The target is a bacterial ACP dehydratase: MSGLQDSTKSNSAGASLPLPARLLVPHRPPMLIIHQLLERNEDAALAEAIVPTEGIFLDSQAGLLPEYFIELMAQSIAAINGFDARKENRPPLIGYLVGIDNFSWIDRARPGETLQVSLKKTFEFQAVTIMEGRVIGPNGLVACGELKVWEEKE

The starting binder is a nanobody, numbered sequentially along its chain: QVQLVESGGGLVQAGGSLRLSCAASGRTDELNAMGWFRQAPGKEREFVAAIRLFAGFTYYADSVKGRFTISRDNAKNTVYLQMNSLKPEDTAVYYCAASLTLPGIREPEKYKYWGQGTQVTVSS

A model of the two together, with the target as the first chain:
């Protein structure tokens, strides 16, 4: 989708970005690994995270685990759900990550680095949404994948 | 290793329209944003518009909102700036720029690649 939406604040009731992730998702430290949602339009979003310096995604010998990037993208999708619910003045939908395809870990992410997670909806049918995700670090693309999400409709 | 080529500049009467194009070539798969900056004589280079290439978010300087539209060709590494309702104060050299990252989309120092610029002159 070409970007018809600019970065100025939306006129939607009670919701403007950026917002801290703790306002948008139920996750809490140490499981909360996104910091804020930066941008949201009809089919895309941008979130921000800082690579953890400790915790369950860092192995003492292997370093940062690839599951970090999968969880990072999944929590970013949850933040979209939370933001959309706030904008529409409703509870968040119950959602599940039901699959991941074409996951690639392309470059290093070092503890303390700022990452941006770009998400774009590429398919939607009934309760199933497919989101393409890209994790961008200080030197470019770090990881990418396609996440299949099931969201309970009202 | 990325080359940017602008086209579409020229002379136009106030109230008229121009469409600028910026074609990127080389290792363009690394690019995450492209944008336009402009510089009038004696002034500093200022942000005009930008687009994030994957997610499509667009950004505009306040002075051009509602008159200019940035877009891209999804099949090509080409970005366009449609400039409508042009004013004499839009007169400048317009530069295409590209970035490997996303932060600082309005800041020229965050863009690694630059075109040579194309002159836009708006007469009264």
């Amino acid at each position: 989708m070409s970007g018809l939406q600019d970065s100025t604040k939306s006129n939607s009731a009670g919701a403007s970005l950026p917002l801290p992730a703790r306002l948008l998702v139920p996750h809490r430290p140490p499981m909360l690994i996104i910091h804020q949602l930066l941008e949201r339009n009809e089919d895309a979003a941008l979130a921000e995270a800082i690579v953890p310096t400790e915790g369950i995604f860092l192995d003492s010998q292997a370093g940062l685990l690839p599951e970090y990037f999968i969880e990072l993208m999944a929590q970013s999708i949850a933040a979209i759900n939370g933001f959309d619910a706030r904008k529409e003045n409703r509870p968040p939908l119950i959602g599940y990550l039901v699959g991941i395809d074409n996951f690639s870990w392309i470059d290093r992410a070092r503890p303390g680095e700022t990452l941006q997670v770009s998400l774009k909806k590429t398919f939607e049918f009934q309760a199933v949404t497919i989101m393409e995700g890209r994790v961008i670090g200080p030197n470019g693309l770090v990881a990418c994948g396609e996440l299949k999400v099931w969201e309970e409709k009202e | 290793q990325v080359q940017l080529v602008e086209s579409g500049g020229g002379l136009v009467q106030a109230g008229g329209s121009l469409r600028l194009s910026c074609a990127a070539s080389g290792r363009t798969d690394e690019l995450n944003a492209m944008g336009w900056f402009r510089q009038a004589p004696g002034k500093e280079r200022e942000f005009v518009a930008a687009i994030r290439l994957f997610a499509g978010f667009t950004y505009y300087a306040d002075s051009v909102k509602g008159r200019f539209t940035i877009s891209r060709d999804n099949a090509k590494n080409t970005v366009y700036l449609q400039m409508n309702s042009l004013k004499p104060e839009d007169t400048a050299v317009y530069y295409c720029a590209a970035s490997l990252t996303l932060p600082g989309i309005r800041e020229p120092e965050k863009y690694k690649y630059w075109g040579q610029g194309t002159q836009v002159t708006v007469s009264s």

All structures and effects described here were computed by comparing predicted interfaces, and none was measured.

## Design 1: F54Y

F54Y, in the nanobody's CDR2, was predicted to impair binding severely relative to the starting design, the initial reference. F54 had rested against target strand residues S118, L119, K120, E132 and R134. Tyrosine adds only a hydroxyl, yet the complex could no longer be modelled reliably, suggesting little tolerance for extra length or polarity here.

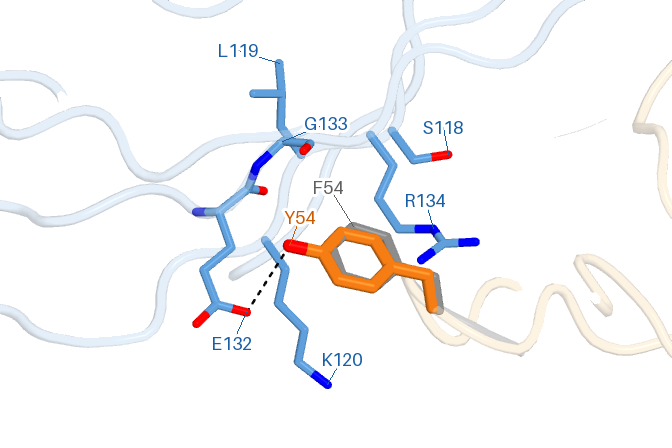
F54Y beside target S118, K120, E132 and R134, with the old side chain gray, the new one orange and target residues blue. Throughout, dashed lines are the polar contacts of just the one model drawn; the text goes by what most predictions agree on, which may be fewer bonds.

## Design 2: F57Y

A large loss of binding was predicted for F57Y, also in CDR2. The phenylalanine had covered target E39, R40, N41, A44 and A45, while tyrosine left the binder's placement uncertain. Burying a hydroxyl without a partner is costly, which may explain why the reference fared better.

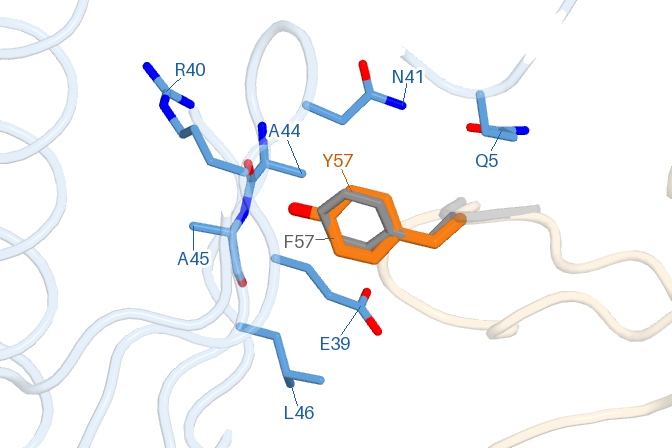
F57Y near target E39, R40, N41, A44 and A45.

## Design 3: L102S and P103A

Together, the CDR3 mutations L102S and P103A were predicted to improve binding, and this design became the reference. L102 had leaned on target Q116 and I136, and P103 on Q116. Serine only grazed those two residues, and alanine made no consistent contact. These thinner contacts do not explain the gain, and neither mutation can be credited alone.

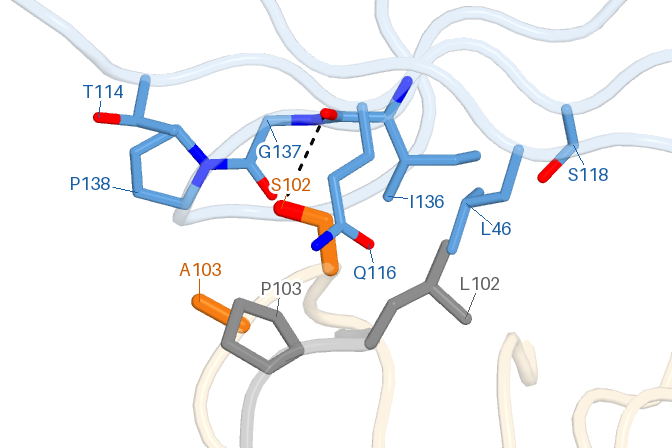
L102S and P103A near target Q116 and I136.

## Design 4: L100I and S102R

Pairing L100I with S102R in CDR3 was predicted to impair binding. Like leucine, I100 only brushed the target around I136, N139 and G140. R102 reached much further than serine, contacting target T114, L115, Q116, I136 and G137 and forming hydrogen bonds with the backbones of T114 and G137. Meanwhile, binder N32 lost its contact with target I136. The new contacts may have come at a cost elsewhere, and both mutations were dropped.

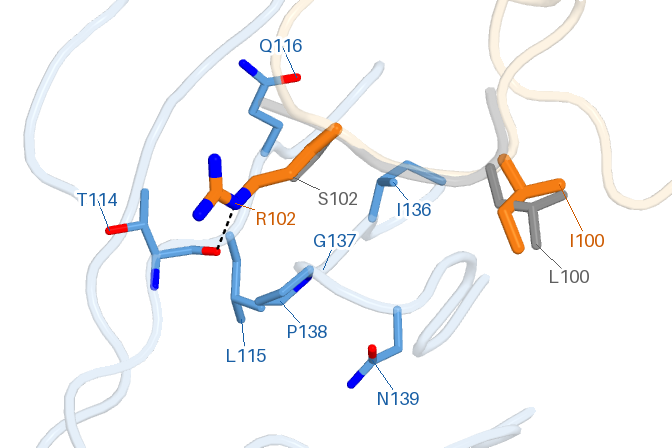
S102R and L100I beside target T114, Q116, I136, G137 and N139.

## Design 5: E30T and R52D

Predicted binding improved with E30T in CDR1 and R52D in CDR2, and both were carried forward. Position 30 had no lasting target contact in either form. R52 had lain against target L46 and hydrogen-bonded to Q116, whereas the shorter aspartate scarcely reached L46. Binder F57 now packed against L46, and binder L100 against target N139. Removing the long arginine may have let its neighbours settle closer, though the two mutations were not tested separately.

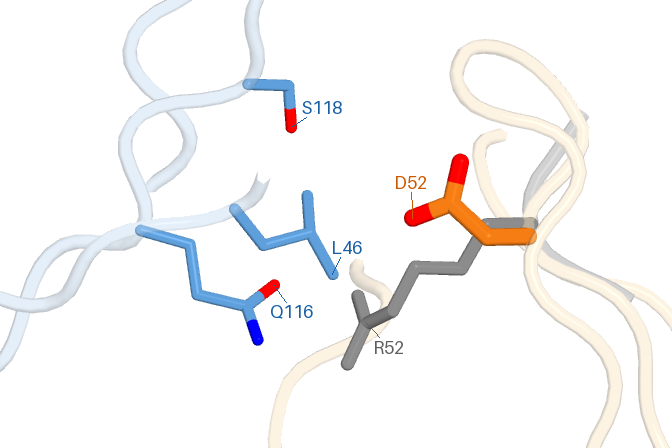
R52D near target L46, Q116 and S118.

## Design 6: A55I

A55I, in CDR2, was predicted to weaken binding and was not kept. Alanine had sat at the edge of target N41, A44 and L46. Isoleucine pressed against A44 and L46, and binder S102 gained a hydrogen bond to target Q116. However, binder F54 lost target L119 and binder F57 lost L46, so the branched side chain probably crowded the two rings.

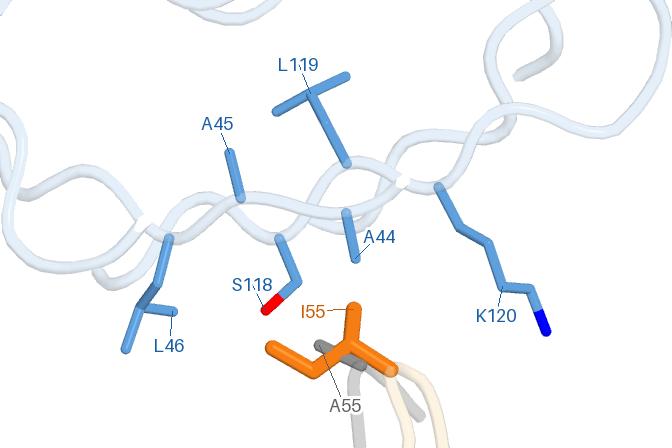
A55I beside target A44 and L46.

## Design 7: S102A

The prediction for S102A was impaired binding, so the CDR3 serine stayed. It had made only glancing contact with target Q116. Alanine skimmed both Q116 and I136, and binder T101 gained a hydrogen bond to the backbone of target G137. The contacts do not account for the loss, although a small polar group may suit the neighbouring glutamine better than a methyl.

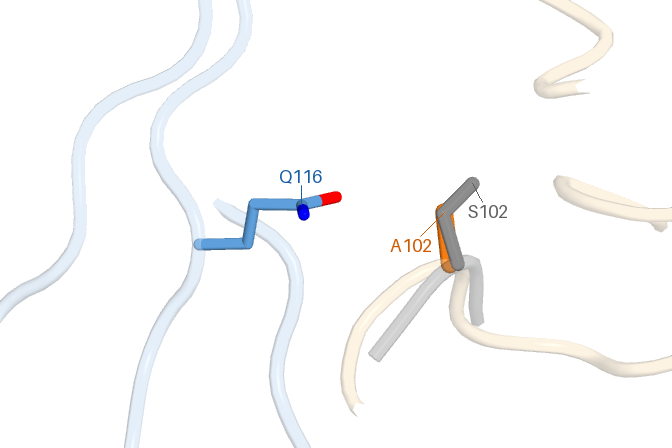
S102A next to target Q116.

## Design 8: F54I

F54I was predicted to impair binding sharply, leaving the reference unchanged. Where phenylalanine had spanned target S118, L119, K120, E132 and R134, isoleucine gave no trustworthy arrangement of the complex. Taken with F54Y, this suggested a need for a flat, nonpolar ring, which can lie along the hydrocarbon stems of long charged side chains.

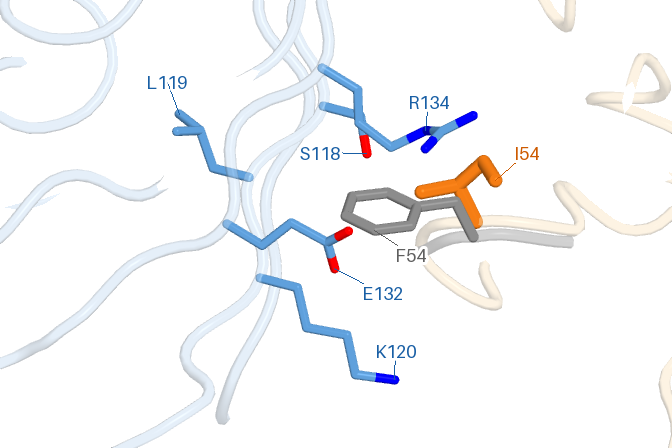
F54I among target S118, L119, K120, E132 and R134.

## Design 9: A55W and A103R

Combining A55W in CDR2 with A103R in CDR3 greatly impaired predicted binding, and neither was retained. In the reference, A55 lightly touched target N41, A44 and L46, while A103 by now lay against target Q116 and hydrogen-bonded to it through its backbone. The double mutant could not be placed with confidence. Crowding by tryptophan would fit the A55I result, but the arginine may also have contributed.

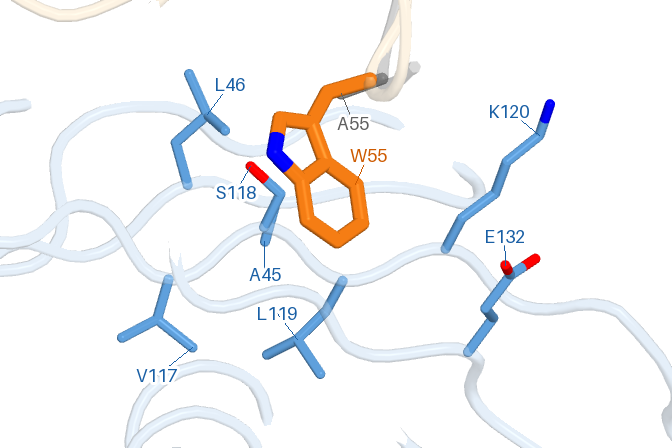
A55W laid onto the earlier design's pose, near target A45, L46, S118 and K120.

## Design 10: L100F

L100F, in CDR3, was predicted to leave binding essentially unchanged, and leucine was kept. It had contacted target loop residue N139, and phenylalanine extended that contact to G140. This small polar stretch apparently offered little reward for a larger hydrophobic group.

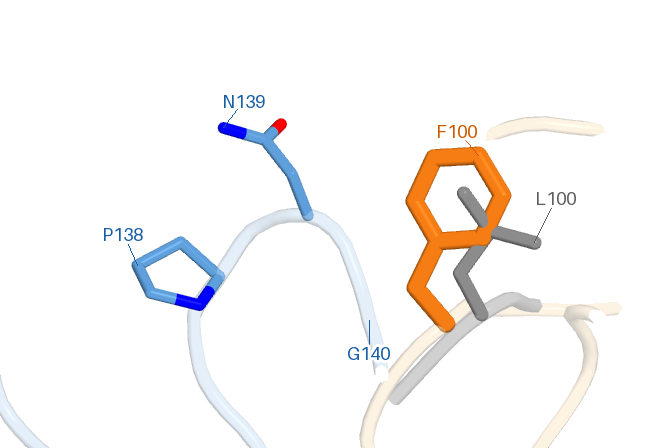
L100F beside target P138, N139 and G140.

## Design 11: A103L

A103L was predicted to improve binding and became part of the reference. Alanine had engaged only target Q116. Leucine gave up the backbone hydrogen bond but spread across T114, Q116, G137 and P138, and binder T101 gained a hydrogen bond to the G137 backbone. Leucine probably filled the space between strand and loop, where threonine and proline offer nonpolar surface.

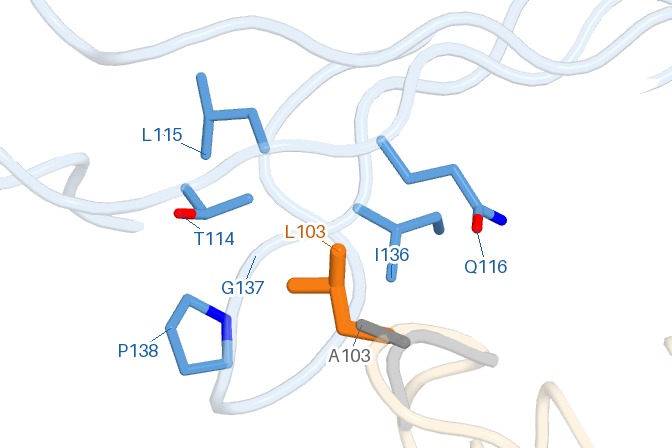
A103L against target T114, Q116, G137 and P138.

## Design 12: N32Y

Stronger binding was predicted for N32Y in CDR1, and the tyrosine was carried forward. Asparagine had packed only against target I136. Tyrosine covered R134, I136 and L141 and hydrogen-bonded to R134. Binder S102 also gained a hydrogen bond to target Q116, while binder L100 lost its packing with N139. The site seemed to suit tyrosine, offering hydrophobic neighbours for the ring and a polar partner at hand.

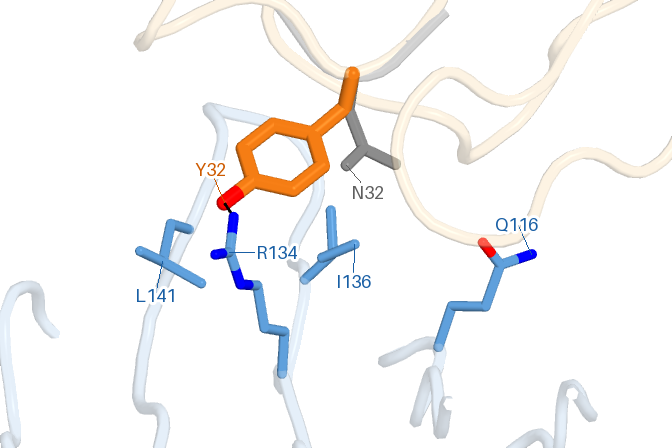
N32Y beside target R134, I136 and L141.

## Design 13: F57H

F57H was predicted to impair binding heavily and was set aside. F57 had stretched over target E39, R40, N41, A44, A45 and L46, but histidine yielded no dependable model of the complex. Like tyrosine, it is aromatic but more polar, so the patch around the two alanines and L46 appeared to need a fully nonpolar ring.

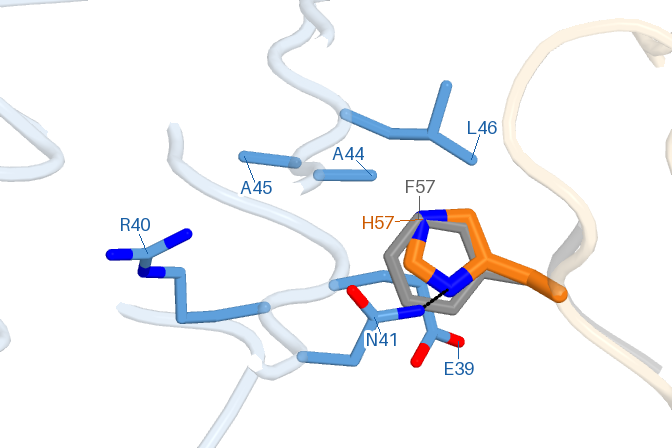
F57H near target E39, R40, N41, A44, A45 and L46.

## Design 14: Y32V and L103D

With Y32V and L103D, predicted binding fell far below that of the reference, which stayed in place. V32 kept target I136 but lost R134 and L141. D103 gave up leucine's contacts with target T114, G137 and P138, retaining only Q116, to which its backbone hydrogen-bonded. It also brought a negative charge near target E48. Binder L100 gained contact with target N139 and a backbone hydrogen bond to G140, but lost packing and charge repulsion probably outweighed these. Each mutation's share was unclear.

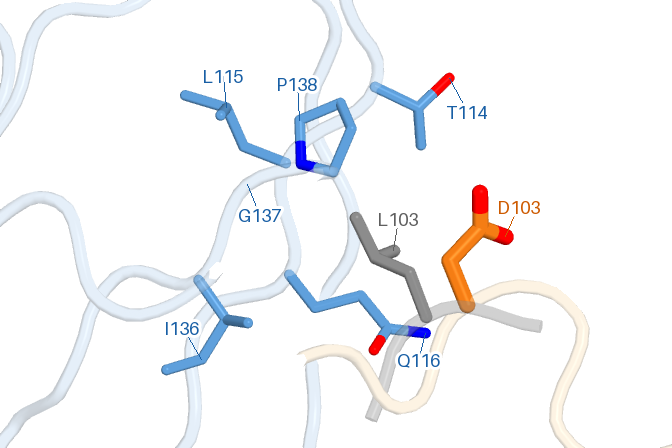
L103D near target T114, Q116, G137 and P138.

## Design 15: Y59W and L103F

Y59W in CDR2 and L103F in CDR3 were together predicted to impair binding greatly, and both were discarded. Y59 had packed against target E39 and hydrogen-bonded to it, whereas tryptophan only grazed E39 and D6. F103 kept leucine's contacts and added target L115, but binder Y32 lost its hold on target R134 and L141. Either larger ring might have shifted the nanobody.

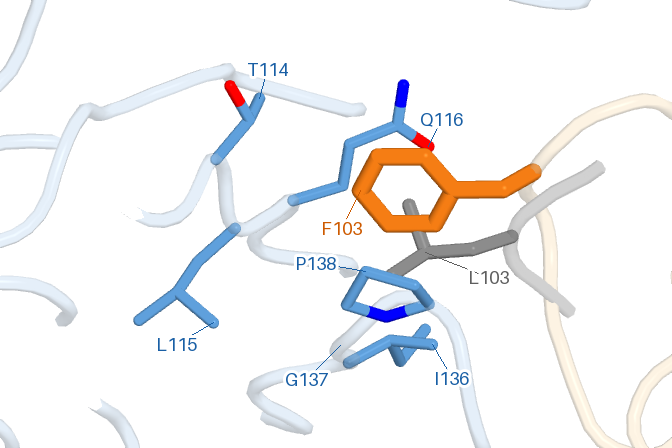
L103F beside target T114, L115, Q116, G137 and P138.

## What the target wants

The best design overall was design 12, which carried E30T, N32Y, R52D, L102S and P103L and was predicted to bind far better than the start.

Its sequence: QVQLVESGGGLVQAGGSLRLSCAASGRTDTLYAMGWFRQAPGKEREFVAAIDLFAGFTYYADSVKGRFTISRDNAKNTVYLQMNSLKPEDTAVYYCAASLTSLGIREPEKYKYWGQGTQVTVSS

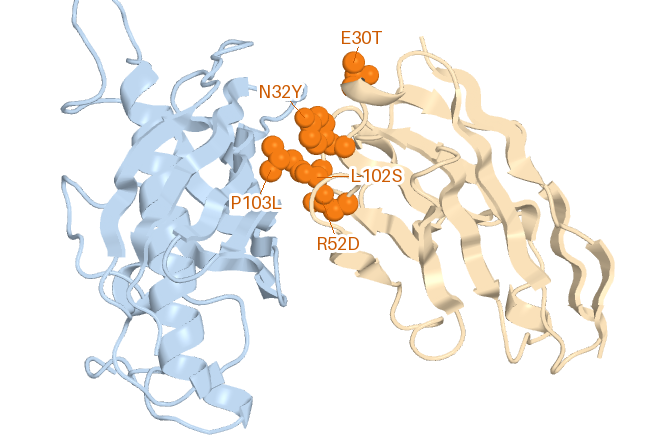
The whole final complex, with the target pale blue, the binder pale orange and side chains that differ from the start shown as orange spheres.

The predictions favored two phenylalanines in the binder's CDR2: F54 on the target strands around K120 and R134, and F57 across the E39 to L46 patch. They favored a small alanine at 55, and tyrosine at 32 to cover target I136 and L141 while hydrogen-bonding to R134. Binder Y59 supplied a hydrogen bond to target E39, though it was never changed alone.

In CDR3, the models preferred a small polar serine at 102, beside target Q116, and a medium-sized hydrophobic leucine at 103, between target T114 and P138. Binder T101 held the target's G137 backbone, while extra bulk at 100 brought no benefit.

The predictions argued against replacing either phenylalanine with a more polar ring, swapping F54 for a branched side chain, or enlarging position 55. Less certainly, they disfavored a negative charge at 103, near target E48. Added contacts were no guarantee of better predicted binding, especially when the binder's aromatic residues lost theirs.